The target is an Imm50 family immunity protein from Streptomyces, or possibly one domain of it. Its binding site spans several strands and the loops around them, and the binder is a 122-residue nanobody.

Target sequence: MSASDWHRTLDHLGELGDLYETLPPLNLCDPFYVHFDEREESVTVGFTTTVEPSAPPPGWLENAVNTVEFYLLFSGVAEARVFGWGPAQAQHAGLAVKDGRVLATLGNPGTGVEFRARSVHVSKTRVYKAAVSP

Starting nanobody: QVQLVESGGGLVQPGGSLRLSCAASGFGFSVNAMGWYRQAPGKQRELVARFVRGGITNYADSVKGRFTISGDNAKNTVYLQMNSLKPEDTAVYYCNAVVKGLGLFSRLEQYWGQGTQVTVSS

Computed backbone of the complex, before any changes:
């Protein structure tokens, strides 16, 4: 669905395209950050995934790196909604294109973030080890 | 909050087999990936095999065709079937889990098991 085909909504992949021949399905990526910027009419969503890159950067194996973090920058944002607030994990992350707009949905029924944007691209990518809990 | 319980290591002759298991216990999390790393004396810890949410698996080149990782998502458990063992497989094997806590935007954290010794010698 849109989680498997979300790469088709992107203007460009940025550095994420250097790591993956095929992007991980969006439902295997977990949001950890949302920033709404009304002045720029933008939303930035940060994701992490444990899906191993097909082309790992130098040091991946020797440093036991296990996490890819990337940010999607949505521009020309309208109709942004944040609704519900709770401890549930996101069941859904999706991007779809309709009438030349990107529709973004994150969360669960009754809890989440929804908005429409003119465009979206990957704005930053990095890799690291997930934090070790004591 | 999360504890990893490993089992299945031991001493085996070359060509033999062992099956490791690792279960993540606790609540308030979901498992994004589980897997096995190993560390031989004087060497760096290296990935052996990983089972990622969605059924994706990864293997080190040195174990492909001999080791098989599988998971039971209902039990937050991963298994490593090790066949055709070689003396070079001798190491402490550590279970690793990458988990996500509750909350729409919680960050990933990882946990390590205590390690289990696998020794392959004639």
């Amino acid at each position: 669905m849109s989680a498997s085909d979300w790469h088709r909504t992107l203007d460009h992949l940025g550095e994420l395209g250097d790591l993956y021949e095929t992007l991980p399905p969006l439902n295997l990526c977990d949001p950890f950050y949302v920033h709404f910027d009304e002045r720029e009419e933008s939303v930035t969503v940060g994701f992490t995934t444990t899906v191993e890159p097909s082309a790992p950067p130098p040091g991946w194996l020797e440093n036991a790196v296990n996490t890819v973090e990337f940010y999607l920058l949505f521009s020309g944002v309208a109709e942004a909604r944040v609704f519900g607030w709770g401890p549930a994990q996101a069941q859904h992350a999706g991007l779809a294109v309709k009438d030349g707009r990107v529709l973004a949905t994150l969360g669960n029924p009754g809890t989440g973030v929804e908005f429409r944007a003119r465009s979206v691209h990957v704005s930053k990518t990095r890799v690291y080890k997930a934090a070790v809990s004591p | 909050q999360v504890q990893l319980v490993e089992s299945g290591g031991g001493l085996v002759q070359p060509g033999g087999s062992l099956r490791l298991s690792c279960a993540a216990s606790g609540f308030g999390f979901s498992v994004n990936a589980m897997g096995w790393y190993r560390q031989a004396p004087g060497k760096q810890r290296e990935l052996v095999a990983r089972f990622v949410r969605g059924g994706i698996t990864n293997y080190a080149d040195s174990v492909k065709g001999r080791f098989t990782i599988s998971g039971d998502n209902a039990k937050n458990t991963v298994y490593l079937q090790m066949n055709s063992l070689k003396p070079e497989d001798t190491a402490v094997y550590y279970c690793n889990a990458v988990v996500k806590g509750l909350g729409l935007f919680s960050r990933l954290e990882q946990y390590w098991g205590q390690g289990t010794q696998v020794t392959v010698s004639s």

Every structure here is a model, and every verdict on binding comes from a computed assessment of the interface, not a measurement. Residues are numbered sequentially along each chain, without antibody numbering. Each mutant is built on and compared with the reference, the best design so far. Replacements are always in the binder.

## R107K + E109W

Problem: What does R107K + E109W do in CDR3?

Solution: The pair is predicted to be harmful. R107 lies against target F32, salt-bridges to target E69 and hydrogen-bonds to target Y128, whereas lysine holds no lasting contact. W109 trades a hydrogen bond to target S133 for packing along target A131 to P134. Losing the arginine's contacts is the likelier cause, though neither replacement is isolated.

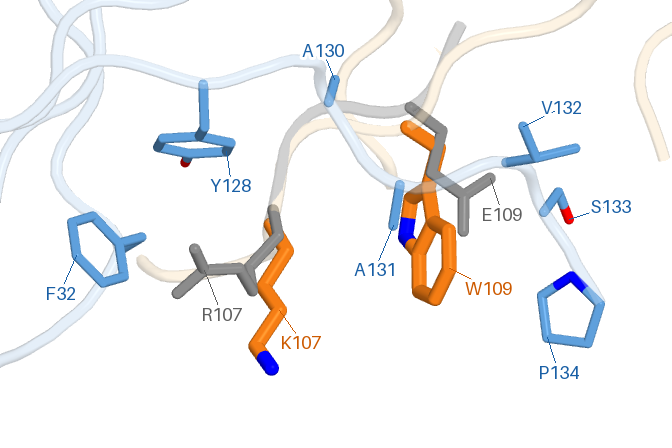
R107K + E109W near target F32, Y128 and A130 to P134, with old side chains gray, new ones orange and target residues blue. Throughout, dashed lines are the polar contacts of just the one model drawn; the discussion ignores those that don't recur across predictions.

## I56F

Problem: How does CDR2 take the aromatic replacement I56F?

Solution: I56F is computed to be favorable and becomes the reference. Both side chains rest on target V51, but the ring may cover it better. Binder N32 also gains a backbone hydrogen bond to target T50, and binder R50 now touches target N66.

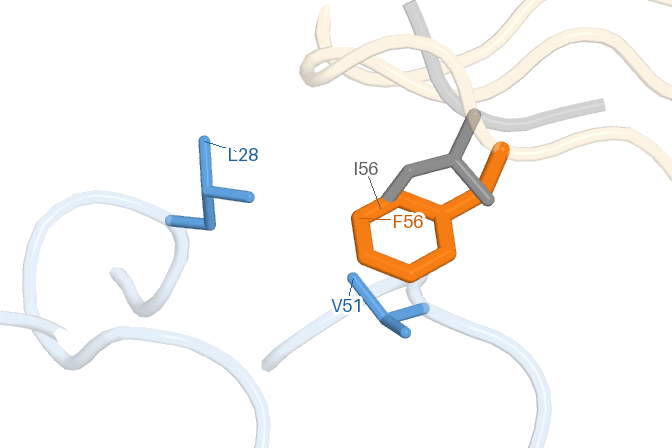
I56F beside target L28 and V51.

## G54M + Q110W

Problem: What follows from G54M + Q110W, in CDR2 and CDR3?

Solution: The prediction is strongly deleterious, with no reliable binding pose. In the reference, G54 only grazes target L28, while Q110 hydrogen-bonds to target N66, A130, A131 and S133, largely through their backbone. Tryptophan may disrupt that network, but methionine could share the blame.

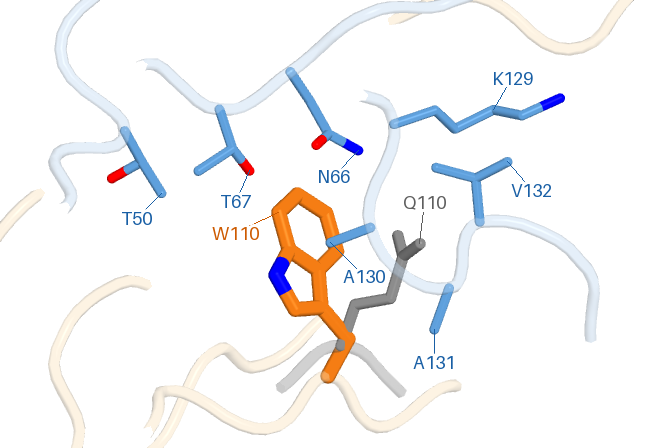
Q110W among target N66, T67 and K129 to V132.

## F29H

Problem: Does F29H change anything in CDR1?

Solution: It is predicted to be neutral, so the reference stands. Phenylalanine hardly reaches target Q89, whereas histidine packs against it and forms a hydrogen bond. Binder F105 meanwhile loses target Y33, which may offset the gain.

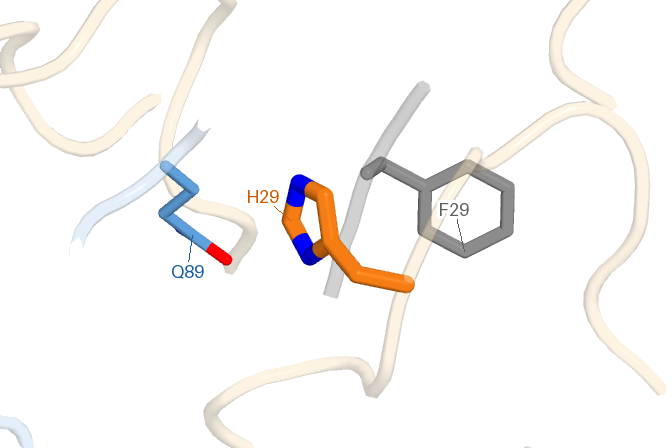
F29H beside target Q89, with the old binder overlaid on the new pose.

## L104I + R107W

Problem: How does CDR3 respond to L104I + R107W?

Solution: This mutant is computed to be highly unfavorable, and the model cannot place it with confidence. In the reference, L104 shares a backbone hydrogen bond with target A88 and nestles against target A90, G107 and T111. Isoleucine branches nearer the backbone and may fit poorly, while tryptophan cannot keep R107's salt bridge. Either could matter.

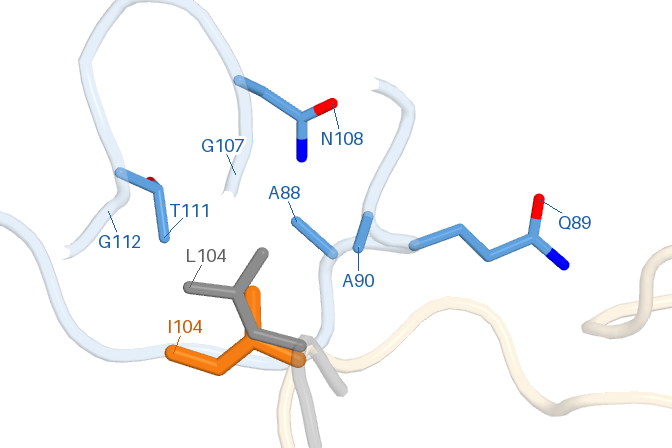
L104I near target A88, A90, G107 and T111, with the mutant overlaid on the earlier pose.

## V52L

Problem: What does one extra carbon, V52L, do in CDR2?

Solution: It is predicted to be harmful. Valine touches target T50 and V51, but leucine keeps only V51. Binder N32 and A33 also lose their hold on target T50, and binder Y37 leaves target A64. The longer side chain probably pushes the surfaces apart.

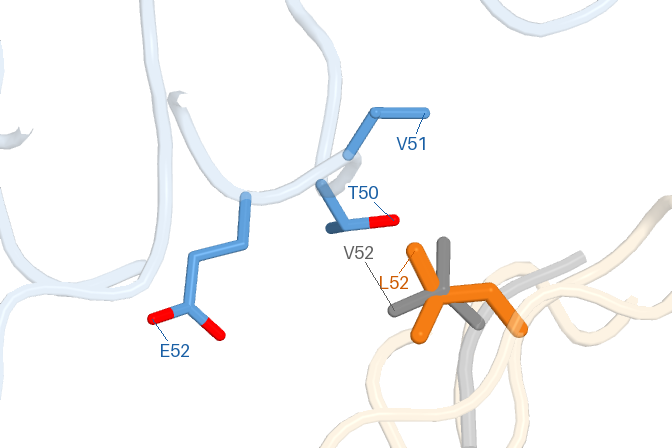
V52L beside target T50, V51 and E52.

## L104Y + Y111W

Problem: How do two larger CDR3 side chains, L104Y + Y111W, fare?

Solution: Together they are computed to be unfavorable. Y104 gains a hydrogen bond to target T111, but loses the backbone bond to target A88 and the contact with target G107. W111 leans on target S133 as tyrosine does. Binder R50 and F105 also shed contacts, so the added bulk may shift the interface.

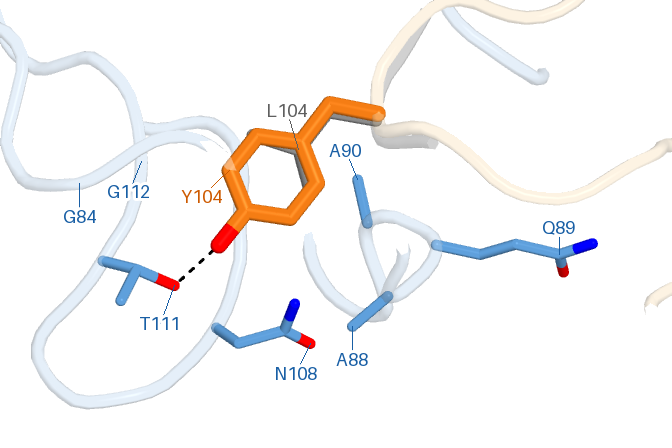
L104Y near target A88 to A90, T111 and G112.

## F29Q + A33K

Problem: What comes of F29Q + A33K in CDR1?

Solution: The combination is predicted to be deleterious. Q29 packs against target Q89, and K33 adds hydrogen bonds to the backbone of target T50 and N66. However, binder N32 and R50 lose their own bonds to target T50. Lysine may crowd a spot that suits alanine, though it is not tested alone.

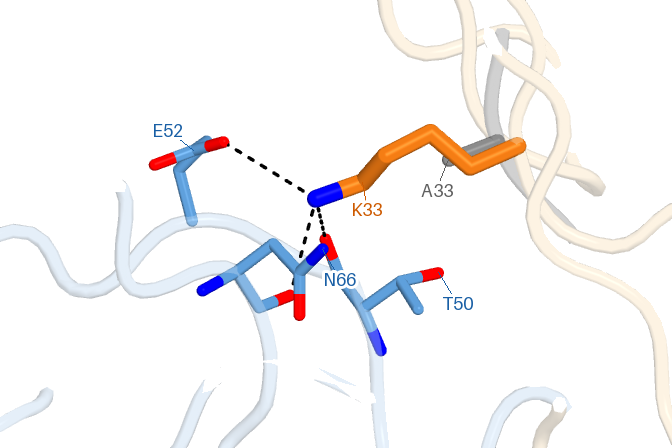
A33K beside target T50, E52 and N66.

## N32R

Problem: What happens when N32R adds a positive charge to CDR1?

Solution: N32R is predicted to be beneficial and is carried forward. Asparagine hydrogen-bonds to target D30, while arginine packs against it and forms a salt bridge, keeping the backbone bond to target T50. Pairing opposite charges probably explains the gain.

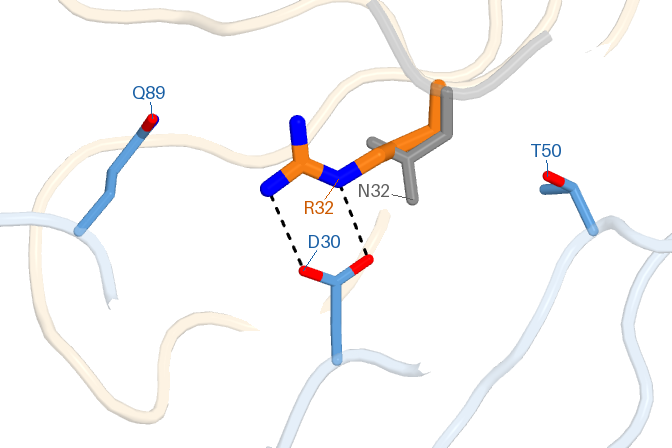
N32R near target D30, T50 and Q89.

## L102M

Problem: Does CDR3 distinguish leucine from methionine in L102M?

Solution: The replacement is predicted to be harmless but no help, and leucine stays. Both side chains sit on target P87, whose ring seems to accept different nonpolar shapes.

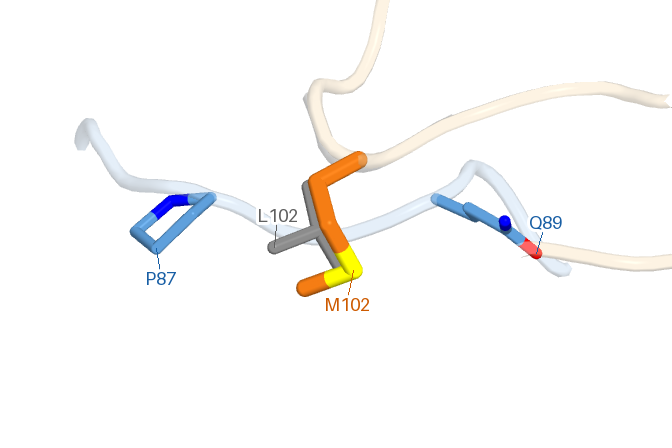
L102M beside target P87 and Q89.

## R53H + L102I

Problem: What is the effect of R53H + L102I, in CDR2 and CDR3?

Solution: The pair is computed to be favorable, giving a new reference. H53 stays against target L28 but gives up arginine's salt bridge to target D30, and I102 keeps the contact with target P87. These contacts do not explain the gain. A second arginine may be unnecessary now that binder R32 pairs with target D30, but neither replacement can take sole credit.

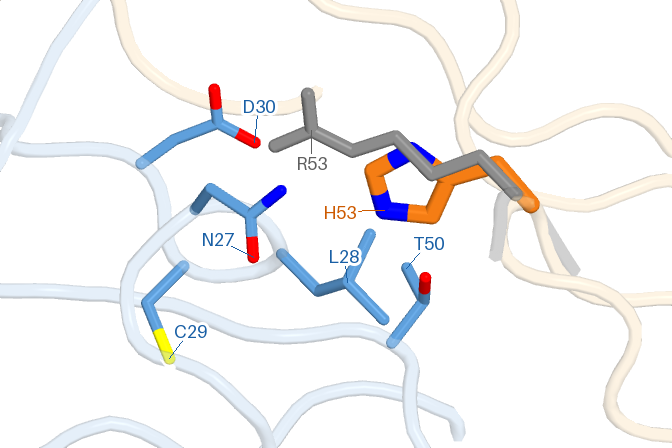
R53H near target N27 to D30 and T50.

## G103Y + Y111H

Problem: How does G103Y + Y111H play out in CDR3?

Solution: This mutant is predicted to be helpful, and both replacements are kept. Y103 lays its ring on target G86 and P87, and the backbone bond to target A88 passes from binder G103 to I102. Binder L104 gains target P31, and binder L108 gains target D30. H111 still touches target S133 but loses the hydrogen bond. Tighter loop packing is a plausible cause, although the two replacements are not separated.

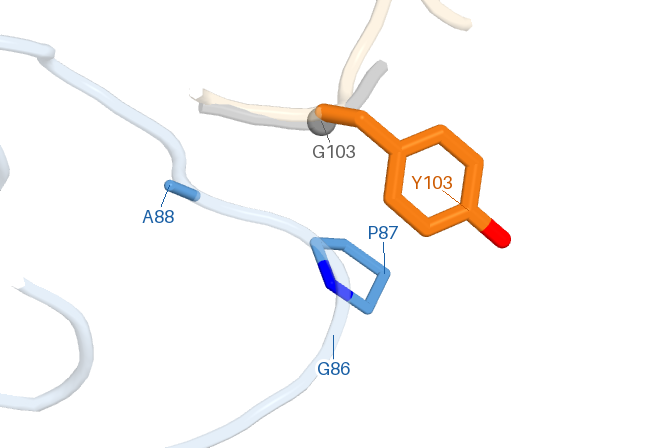
G103Y beside target G86, P87 and A88.

## R107M

Problem: What does removing a CDR3 charge with R107M do?

Solution: The result is computed to be unfavorable. Methionine still lies against target F32, but the salt bridge to target E69 and the hydrogen bond to target Y128 disappear. Arginine's polar tip thus seems worth having despite the like charge of target R126 nearby, consistent with the lysine and tryptophan mutants.

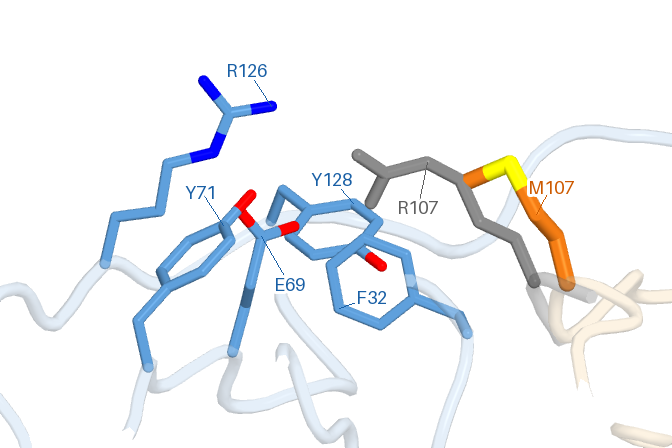
R107M among target F32, E69, Y71, R126 and Y128.

## G54F

Problem: How does CDR2 respond to G54F?

Solution: G54F is predicted to be deleterious. The ring packs against target L28, which glycine only brushes, but binder H53 loses that same partner and binder R32 stops packing on target T50. A large side chain here may displace its neighbors, which would also fit the mutant carrying G54M.

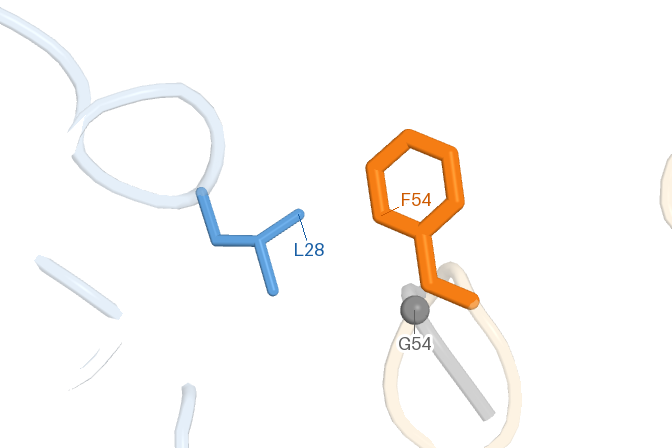
G54F beside target L28.

## R32N + Y103M

Problem: What results from R32N + Y103M, in CDR1 and CDR3?

Solution: The pair is predicted to be very harmful. N32 reduces the salt bridge with target D30 to a hydrogen bond. M103 still covers target G86 and P87, yet binder L104 and L108 lose target P31 and D30. The earlier gain from N32R points to position 32, though methionine may contribute.

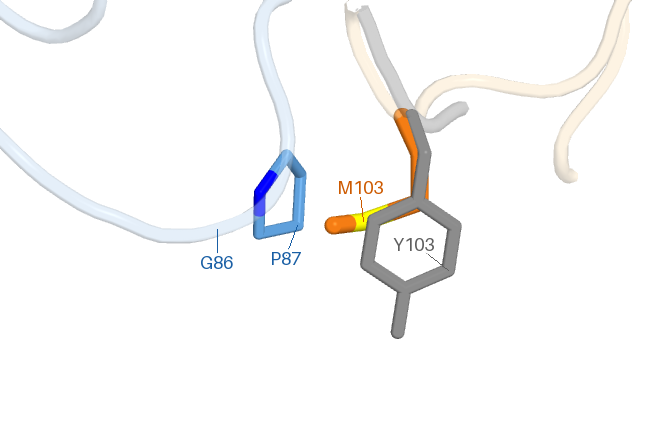
Y103M beside target G86 and P87.

## H111M

Problem: Does H111M matter at the end of CDR3?

Solution: It is computed to be neutral, and histidine remains. Methionine all but loses the contact with target S133, suggesting that this contact contributes little.

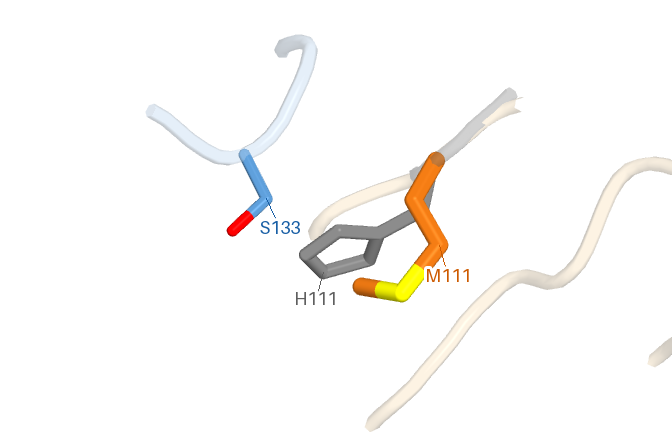
H111M beside target S133.

## R32N + L104M

Problem: How does R32N + L104M, in CDR1 and CDR3, compare?

Solution: It is computed to be strongly unfavorable. The salt bridge to target D30 goes again. M104 keeps target G107 but leaves target P31, Q91 and L106 for T111 and G112. Binder Y103 loses target G86, and binder L108 loses target D30. Both replacements may contribute.

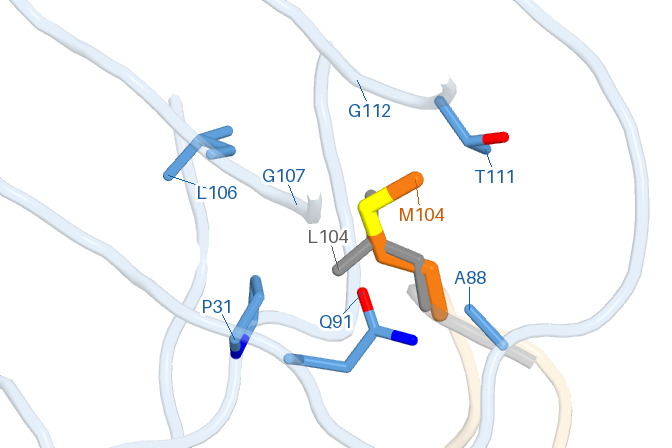
L104M among target P31, Q91, L106, G107, T111 and G112.

## H111L

Problem: What does H111L do in CDR3?

Solution: The predicted effect is neutral, leaving the reference unchanged. Leucine touches target S133 as histidine does, so this position appears to need neither a ring nor a polar group.

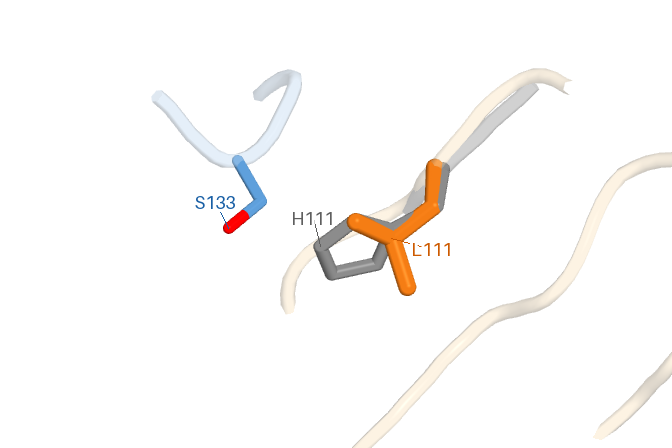
H111L beside target S133.

## What the predictions favor

The best design carries N32R + R53H + I56F + L102I + G103Y + Y111H. It is predicted to bind far better than the start, with a confidently modelled interface.

Final nanobody: QVQLVESGGGLVQPGGSLRLSCAASGFGFSVRAMGWYRQAPGKQRELVARFVHGGFTNYADSVKGRFTISGDNAKNTVYLQMNSLKPEDTAVYYCNAVVKGIYLFSRLEQHWGQGTQVTVSS

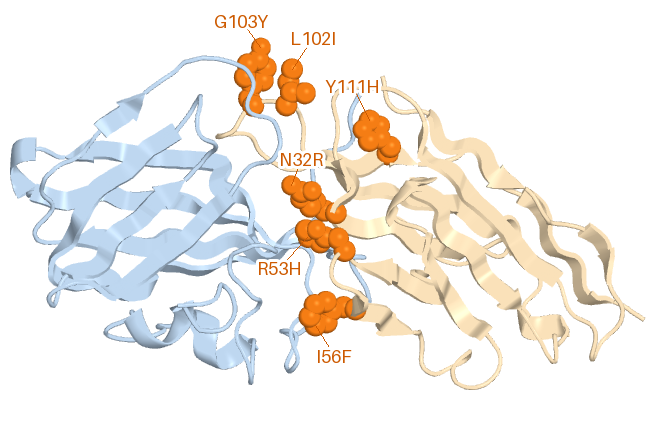
The final complex, with the target pale blue, the binder pale orange and side chains that differ from the start as orange spheres.

The predictions favor arginine at binder positions 32 and 107, the first pairing with target D30 and the second with target E69 and Y128. Around target T50 and V51, they favor compact binder A33 and V52 with an aromatic F56.

In CDR3, the favored design sets nonpolar I102 and aromatic Y103 on target P87, fits L104 and F105 against target P31 and L106, and keeps Q110 hydrogen-bonded to target N66 and the tail. Support for most of these comes from paired replacements or modelled contacts alone. Binder positions 29, 102 and 111 tolerate some variety.

The predictions argue against removing either of those arginines, enlarging binder V52 or G54 and, less certainly, replacing binder A33, L104 or Q110. A new contact seems to bring little when it costs the neighboring residues theirs.